Mutating a minibinder against a hemerythrin-like protein

The target was a hemerythrin-like domain-containing protein from Xanthomonadales: MRDILATLKREHDQLRDLHRQLSATPDEQDELRKDLLNRIEAVLIPHAKWEELKFYPAFNDRANHEQQLLFAKAMQEHRVVEKAVLPDLHAADIEGRQFAGSAAVLEELIVHHAKEEETQMFTAARKMFSPQELAEMDEQYADWKDSALAGALEMHAQVKTAAKAMLRSPSSPG

The starting design was a 65-residue minibinder: MTEEERREELLMEIDFYQDQLRILRNAIAKAEKEGIGPSPEATEEVYRLIRLAERFIAELREKLQ

Backbone model:
Amino acid sequence: MRDILATLKREHDQLRDLHRQLSATPDEQDELRKDLLNRIEAVLIPHAKWEELKFYPAFNDRANHEQQLLFAKAMQEHRVVEKAVLPDLHAADIEGRQFAGSAAVLEELIVHHAKEEETQMFTAARKMFSPQELAEMDEQYADWKDSALAGALEMHAQVKTAAKAMLRSPSSPG
Amino acid sequence: MTEEERREELLMEIDFYQDQLRILRNAIAKAEKEGIGPSPEATEEVYRLIRLAERFIAELREKLQ
């Protein structure tokens, strides 16, 4: 049976591996860093947006007082990544130490966030939602990614490529 | 899907395209500030994507009415 919690955990596993690779890159490996960041965002962005749009509200609607703290903390962790760390990665020189530092912080935040979700929020969610409800959420997530997000992710990749090209001199005159 | 849920999805999509605009406009501003002279092809592609994102935002805002 399909299970949204299993899907989200599998994506956490992908993110942990990709972030580990990104943090291990040498400074001068700009093409590798660009590729890894693109692959991270292809998983992270739809994952985080769907949680914010659908999963977290559904969880919080059934949450008791203590479980609402799990929701509130998860939302704040998303905001830190989305409003501070990812923008800093995009603004940083991809070959430099600022990029390496922001990538290390991003990894730490993602690993911490994923572990807390898996041990606490997802454990609670298995008691809140029936297996049928978890399967329906998983189908909704897959459909949403296929229909609403595919073009958005492709555009995001084009935007990053164009922005980087805008910041490169075609050649030095000598 | 409720009307409130549909509205929230539209607002989230608009926010996404506004983030794309921010990335593109920041790149233009940074190139100008640092004296970078990008190729005409790079410039044209940035402006093409700006126009595309602005069009998507406009279409999504019409659905909010």
């Amino acid at each position: 049976m399909r299970d949204i919690l299993a899907t989200l955990k599998r994506e956490h596993d992908q993110l942990r591996d990709l972030h580990r690779q990104l943090s291990a890159t040498p400074d001068e490996q700009d093409e590798l860093r660009k590729d890894l960041l693109n692959r991270i965002e292809a998983v992270l962005i739809p994952h985080a947006k769907w949680e914010e749009l659908k999963f977290y509200p559904a969880f919080n609607d059934r949450a008791n007082h203590e479980q609402q703290l799990l929701f509130a903390k998860a939302m704040q962790e998303h905001r830190v990544v989305e409003k501070a760390v990812l923008p800093d990665l995009h603004a940083a020189d991809i070959e430099g130490r600022q990029f390496a530092g922001s990538a290390a912080v991003l990894e730490e935040l993602i690993v911490h966030h994923a572990k807390e979700e898996e041990t606490q929020m997802f454990t609670a969610a298995r008691k809140m939602f029936s297996p049928q409800e978890l399967a329906e959420m998983d189908e909704q997530y897959a459909d949403w990614k296929d229909s609403a997000l595919a073009g958005a992710l492709e555009m995001h990749a084009q935007v990053k490529t164009a922005a980087k090209a805008m910041l490169r001199s075609p050649s030095s005159p000598g | 899907m409720t009307e409130e849920e549909r509205r929230e999805e539209l607002l989230m999509e608009i926010d996404f395209y506004q983030d794309q605009l921010r990335i593109l406009r920041n790149a233009i501003a940074k190139a100008e500030k640092e004296g970078i002279g990008p190729s005409p092809e790079a410039t044209e592609e940035v402006y093409r994507l700006i126009r595309l994102a602005e069009r998507f935002i406009a279409e999504l805002r019409e659905k909010l009415q």

The binder laid two helices across a largely helical site. Early in helix 1, its E9 and D15 formed salt bridges with target K54 and K49. Further along, both helices met the target stretch from A152 to L167, and the loop between them rested on target M166 and L167.

Every structure and binding outcome here came from computation, not experiment. Each mutant was made from, and compared with, the best design up to that point, called the working design. All mutations were in the binder.

The first mutant combined E9→K, L49→M and L52→F. E9 had paired with target K54, while in helix 2, L49 had touched target Q158 and V159, and L52 target M155. Predicted affinity was severely compromised. No reliable pose emerged, so the new contacts were unknown. A lysine facing target K54 may have been repelled, but either helix 2 change could also have been responsible.

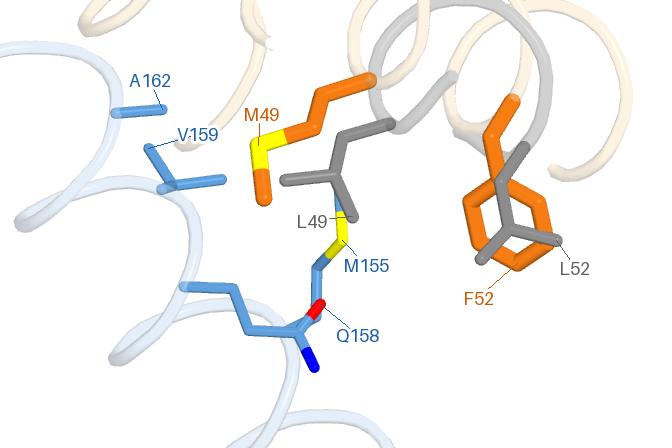
L49→M and L52→F near target M155, Q158 and V159, with old side chains gray, new ones orange and target residues blue. Here and below, any dashes link polar atoms that lie close in one sampled model; the description keeps to bonds found in a majority of the models.

E9→Q neutralized the partner of target K54, and I23→V shortened a helix 1 side chain lying against target V159. The computed verdict was that the pair destabilized binding. The binder could not be placed with confidence, but giving up a salt bridge and trimming a hydrophobic contact were both plausible costs.

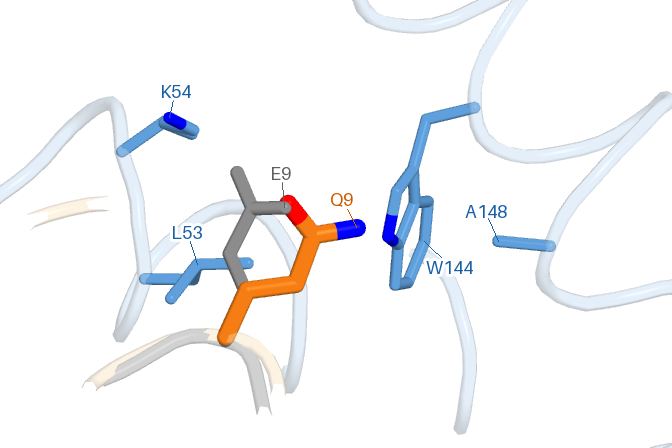
E9→Q, overlaid on the earlier pose, with target L53, K54 and W144.

D15→N removed the charge that paired with target K49, and L49→Y put a ring where leucine had met target Q158 and V159. With these in place, predicted binding fell sharply. The pose was again uncertain, so crowding by the tyrosine could only be suspected.

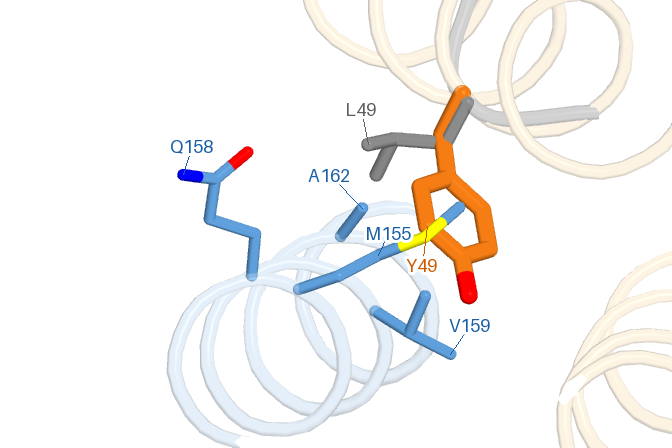
L49→Y, overlaid on the earlier pose, with target Q158, V159 and A162.

M12→W, I23→F and A53→S each enlarged a side chain. M12 had rested on target K49 and I23 on target V159, while A53 in helix 2 had just reached target M155. For this mutant, predicted affinity declined. The two rings may have been too bulky, though there was no dependable pose to show it.

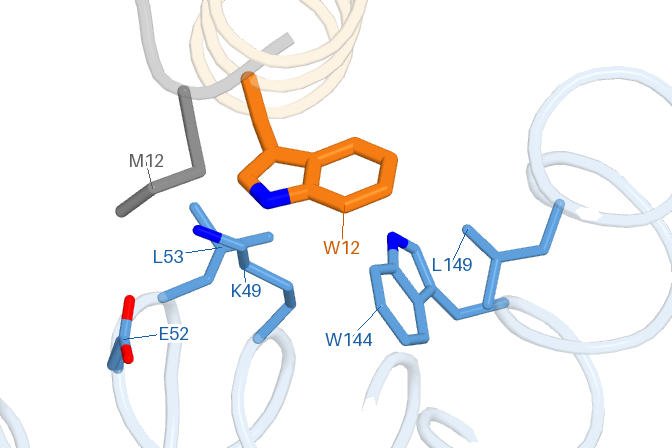
M12→W with target K49, L53 and W144.

Next came E8→D, R22→F and K30→R, all in helix 1. E8 had grazed target L53, R22 had no lasting partner, and K30 had touched target L167 and hydrogen-bonded to the backbone of target A91. These mutations were predicted to favor binding, and the mutant became the working design. D8 took over the salt bridge to target K54 from E9, which now lay against target W144. F22 settled on target K83 and P87, and R30 paired with target D88. Phenylalanine probably suited the proline ring and the lysine's hydrocarbon stem better than a positive arginine had, although any of the three mutations could have contributed.

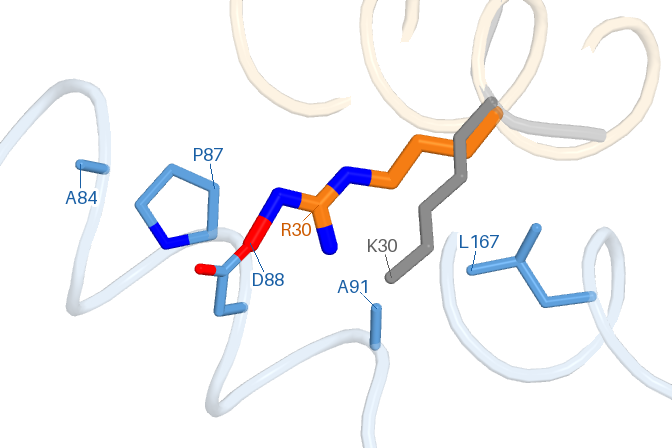
K30→R with target P87, D88, A91 and L167, the old binder overlaid on the new pose.

E5→K, E9→R and L49→K all added positive charge. E5, early in helix 1, had hydrogen-bonded to target Q140, E9 had touched target W144, and L49 target Q158 and V159. The resulting binder was expected to grip the target less firmly than the working design. K5 and R9 only skimmed the surface. K49 of the binder hydrogen-bonded to target Q158, but the leucine's packing was gone, as was the bond from binder R48 to that glutamine. One polar contact may have been poor compensation for these losses.

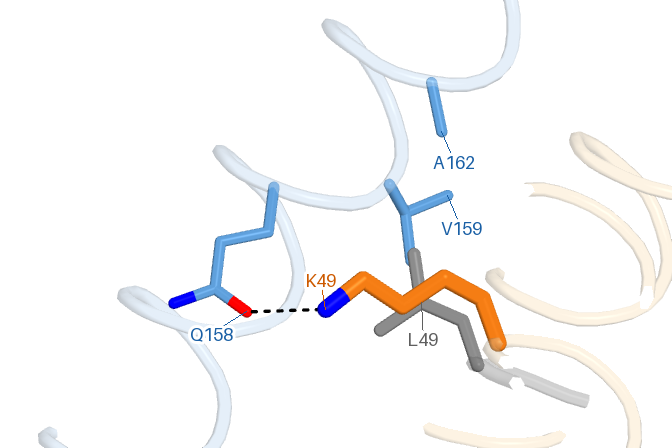
L49→K with target Q158, V159 and A162.

D15→Q, F22→Q and L24→V altered the middle of helix 1. D15 had paired with target K49 while sitting near the like charge of target E52, F22 had covered target K83 and P87, and L24 had met target V159. Computed affinity was badly compromised. No trustworthy pose was found, leaving the loss of hydrophobic surface at positions 22 and 24 as one possible explanation.

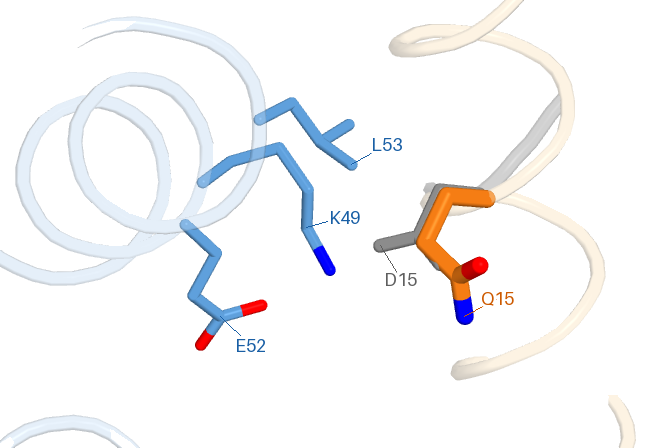
D15→Q, overlaid on the earlier pose, with target K49, E52 and L53.

F22→W, L24→I and L49→F changed the shapes of three hydrophobic residues. F22 had lain on target K83 and P87, and both leucines on target V159. The predicted verdict was strongly destabilizing for binding. The binder's placement was unresolved, but the result suggested that shape mattered as well as hydrophobicity at one or more of these positions.

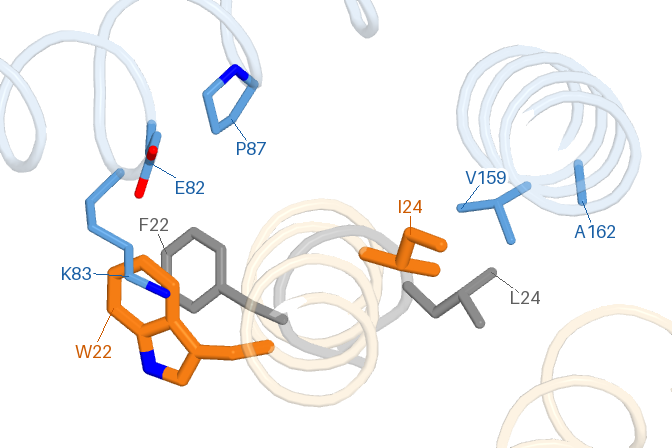
F22→W and L24→I, overlaid on the earlier pose, with target K83, P87 and V159.

D8→E and F22→R restored two starting residues, alongside Y47→H in helix 2. D8 had paired with target K54, F22 had touched target K83 and P87, and Y47 had no regular contact. With these in place, modelled binding fell. E8 lost the salt bridge, and neither R22 nor H47 found a partner. R30 was retained but lost its bridge to target D88, hinting that K30→R alone had not accounted for the earlier gain.

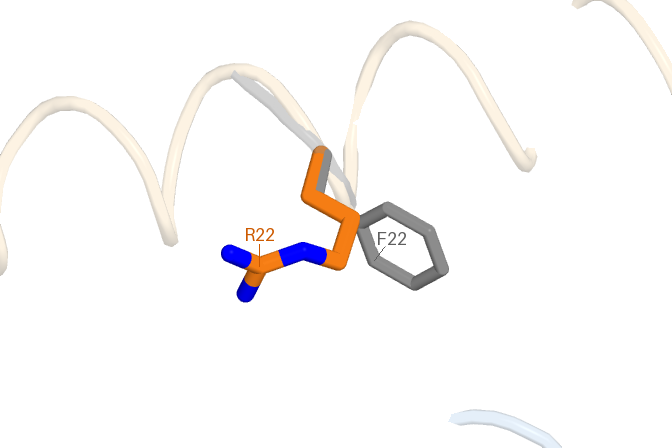
F22→R, the old binder overlaid on the new pose, with no target residue near enough to draw.

D15→S was paired with G37→D in the loop. D15 had been close to both the positive K49 and the negative E52 of the target, and G37 had brushed target P170. For this mutant, predicted affinity improved, and both mutations were carried forward. S15 hydrogen-bonded to target K49, while D37 remained at the fringe of the interface. Serine probably kept hold of the lysine without repelling the glutamate, although the two mutations were not tested separately.

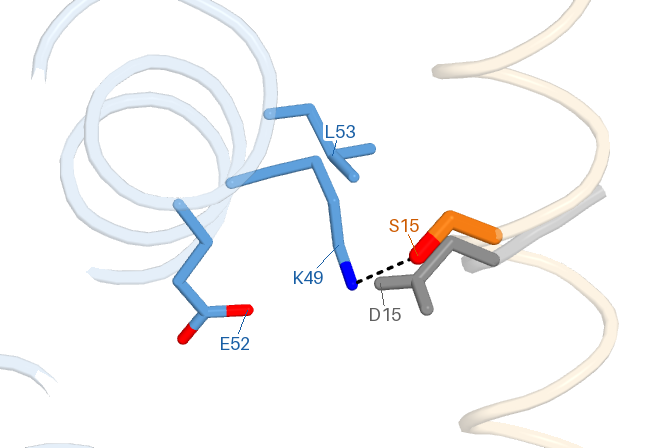
D15→S with target K49, E52 and L53.

L11→R, M12→I and E13→M changed consecutive residues of helix 1. M12 had by now settled against target W50, L53 and W144, whereas L11 had only grazed target L53, and E13 target A148. Together the mutations were predicted to favor binding strongly, giving a new working design. I12 kept the methionine's partners and added target K49, M13 reached target W144, and R11 stayed peripheral. A closer hydrophobic fit around the target's tryptophans was a likely reason, though no single mutation could be credited.

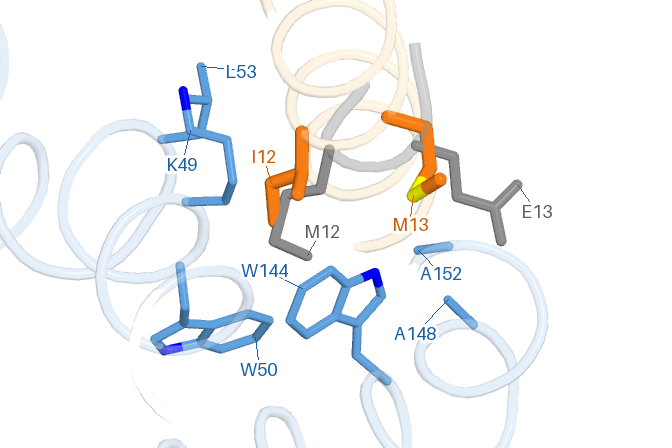
M12→I and E13→M with target K49, W50, L53 and W144.

Q20→S came with L24→I and I36→L. Q20, midway along helix 1, had hydrogen-bonded to target H156 and, like L24, touched target V159, while I36 in the loop had rested on target L167. This binder was predicted to grip the target far less firmly. I24 and L36 kept their partners, but S20 no longer reached target H156, and binder E9 and M13 came away from target W144. Serine was probably too short to do the glutamine's job.

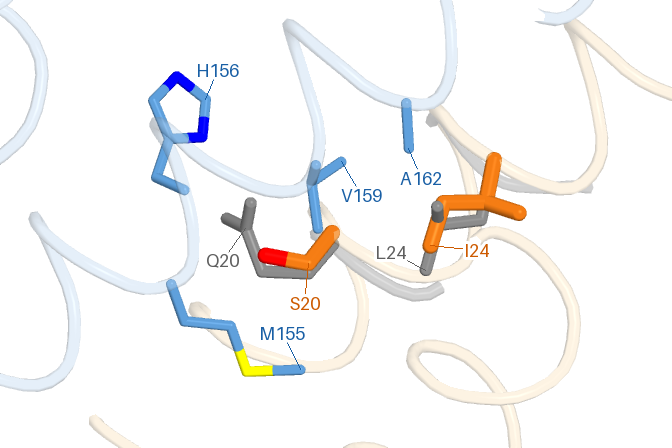
Q20→S and L24→I with target M155, H156 and V159.

R11→L, S15→D and R30→K each brought back a starting residue. R11 had skimmed target L53, S15 had hydrogen-bonded to target K49, and R30 had paired with target D88. Modelled affinity was heavily compromised. L11 made no lasting contact, and D15 bridged to target K49 but again sat near target E52. K30 touched target A91 and L167 without forming the salt bridge. Renewed repulsion at one position and lost attraction at another may have added up.

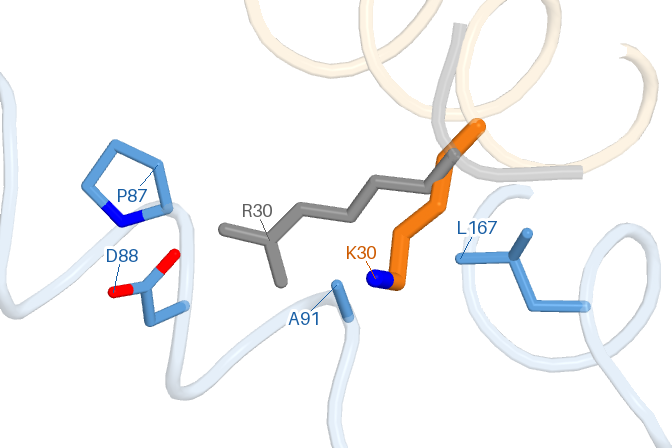
R30→K with target D88, A91 and L167.

Another mutant combined S15→D with T2→S and I36→T. S15 had engaged target K49 and L53, I36 had lain on target L167, and T2, near the chain's start, had no stable partner. The computed verdict was a large destabilization of binding. S2 stayed out of contact, while T36 kept target L167 and gained a hydrogen bond to the backbone of target M166. That left D15, once more beside target E52, as the leading suspect despite its salt bridge.

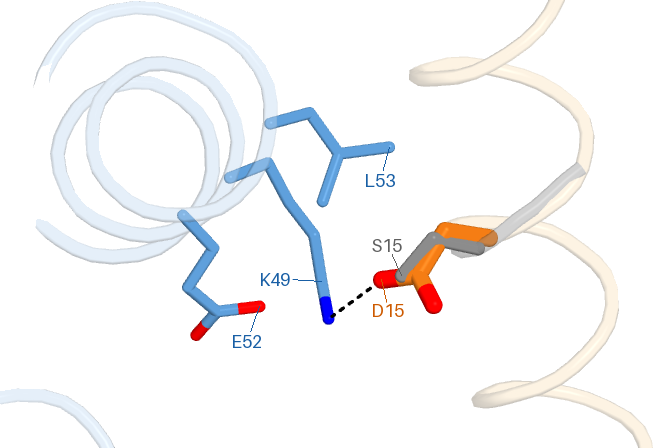
S15→D with target K49, E52 and L53.

L21→I in helix 1 accompanied T43→A and E44→A in helix 2. Of the old residues, only T43 had made even light contact, with target M166. With these in place, predicted binding stayed about level, and the working design was kept. A43 rested on target M166, while I21 and A44 had no partners. These positions probably contributed little to the interface.

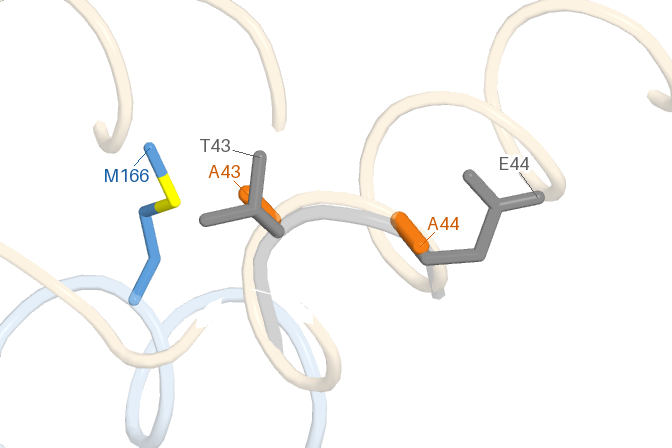
T43→A and E44→A with target M166.

I12→M and F22→R reversed two earlier mutations. I12 had nestled among target K49, W50, L53 and W144, and F22 against target K83 and P87. For this mutant, predicted affinity declined steeply. M12 exchanged target K49 for K54, while R22 gave up the ring's packing and put a positive charge near target K83. Position 22 offered the clearer chemical explanation, although the methionine may also have fitted less well.

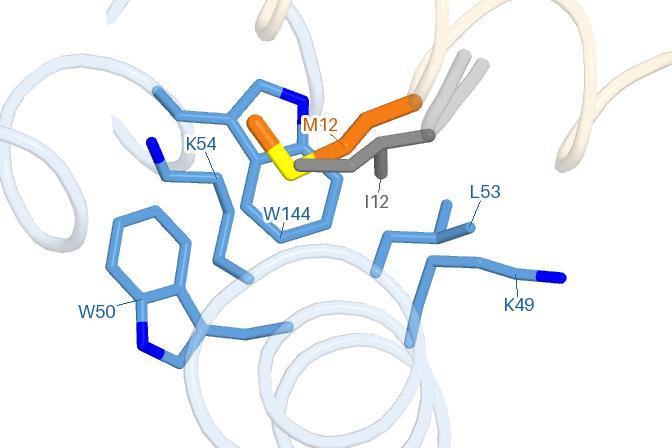
I12→M with target K49, W50, L53, K54 and W144.

R11→L was then tried with F16→I. R11 had been at the edge of target L53, whereas F16 in helix 1 had spanned target I45, A152, M155 and H156. The pair was predicted to disfavor binding. L11 remained marginal. I16 touched target I45, K49 and W144 but none of the ring's other partners, and binder Q20 lost its hydrogen bond to target H156. The smaller, branched side chain apparently could not cover the same surface.

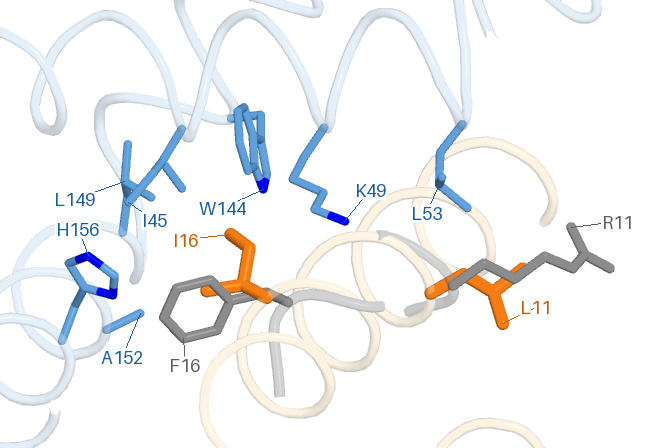
F16→I and R11→L with target I45, K49, L53, W144, A152 and H156.

E9→F, I12→R and F22→I were combined in helix 1. E9 had touched target W144, I12 target K49, W50, L53 and W144, and F22 target K83 and P87. The resulting binder was expected to grip the target much less firmly. Its pose shifted, with F9 against target I45, K49, W144 and L149, R12 against only target I45, and I22 without a regular partner. Binder D8 also lost its bridge to target K54. A charge at the largely hydrophobic site of position 12 may have forced the move, or the new ring may have drawn the helix over.

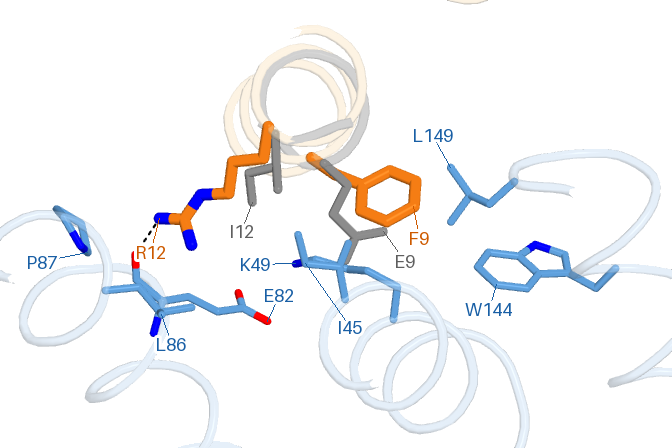
I12→R and E9→F with target I45, K49, W144 and L149, the old binder overlaid on the new pose.

The best design overall carried E8→D, L11→R, M12→I, E13→M, D15→S, R22→F, K30→R and G37→D, and was predicted to bind far better than the start. Its sequence was: MTEEERRDELRIMISFYQDQLFILRNAIARAEKEGIDPSPEATEEVYRLIRLAERFIAELREKLQ

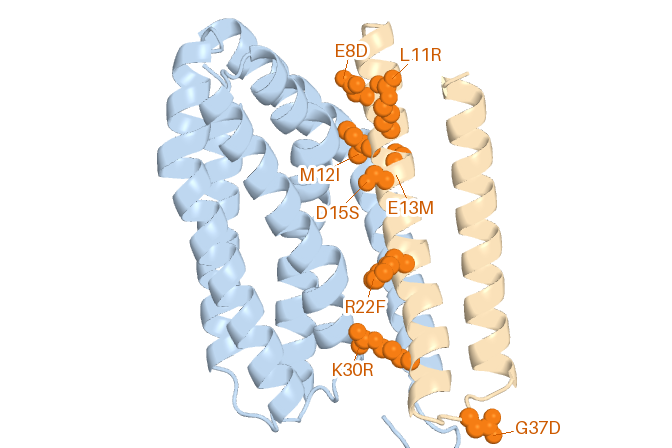
The final complex, with the target pale blue, the binder pale orange and side chains that differ from the start as orange spheres.

The predictions favored a binder whose first helix carried most of the interface through well-fitted hydrophobic side chains. These were isoleucine at 12 and methionine at 13 around target W144, phenylalanine at 16 between target I45 and H156, and phenylalanine at 22 on target K83 and P87. The preferred polar residues were aspartate at 8 for target K54, an uncharged serine at 15 for target K49, glutamine at 20 for target H156, and arginine at 30 for target D88. Binder I23, L24, L49 and L52 supplied aliphatic cover for target M155 and V159.

Because mutations came in groups, these individual preferences remained inferences. The predictions went against mutants with a negative charge at 15 beside target E52, arginine at 12 or 22, smaller side chains at 16 or 20, or replacements for I23, L24 or L49, even hydrophobic ones. Changes at the peripheral positions 21, 43 and 44 were tolerated but brought no predicted gain.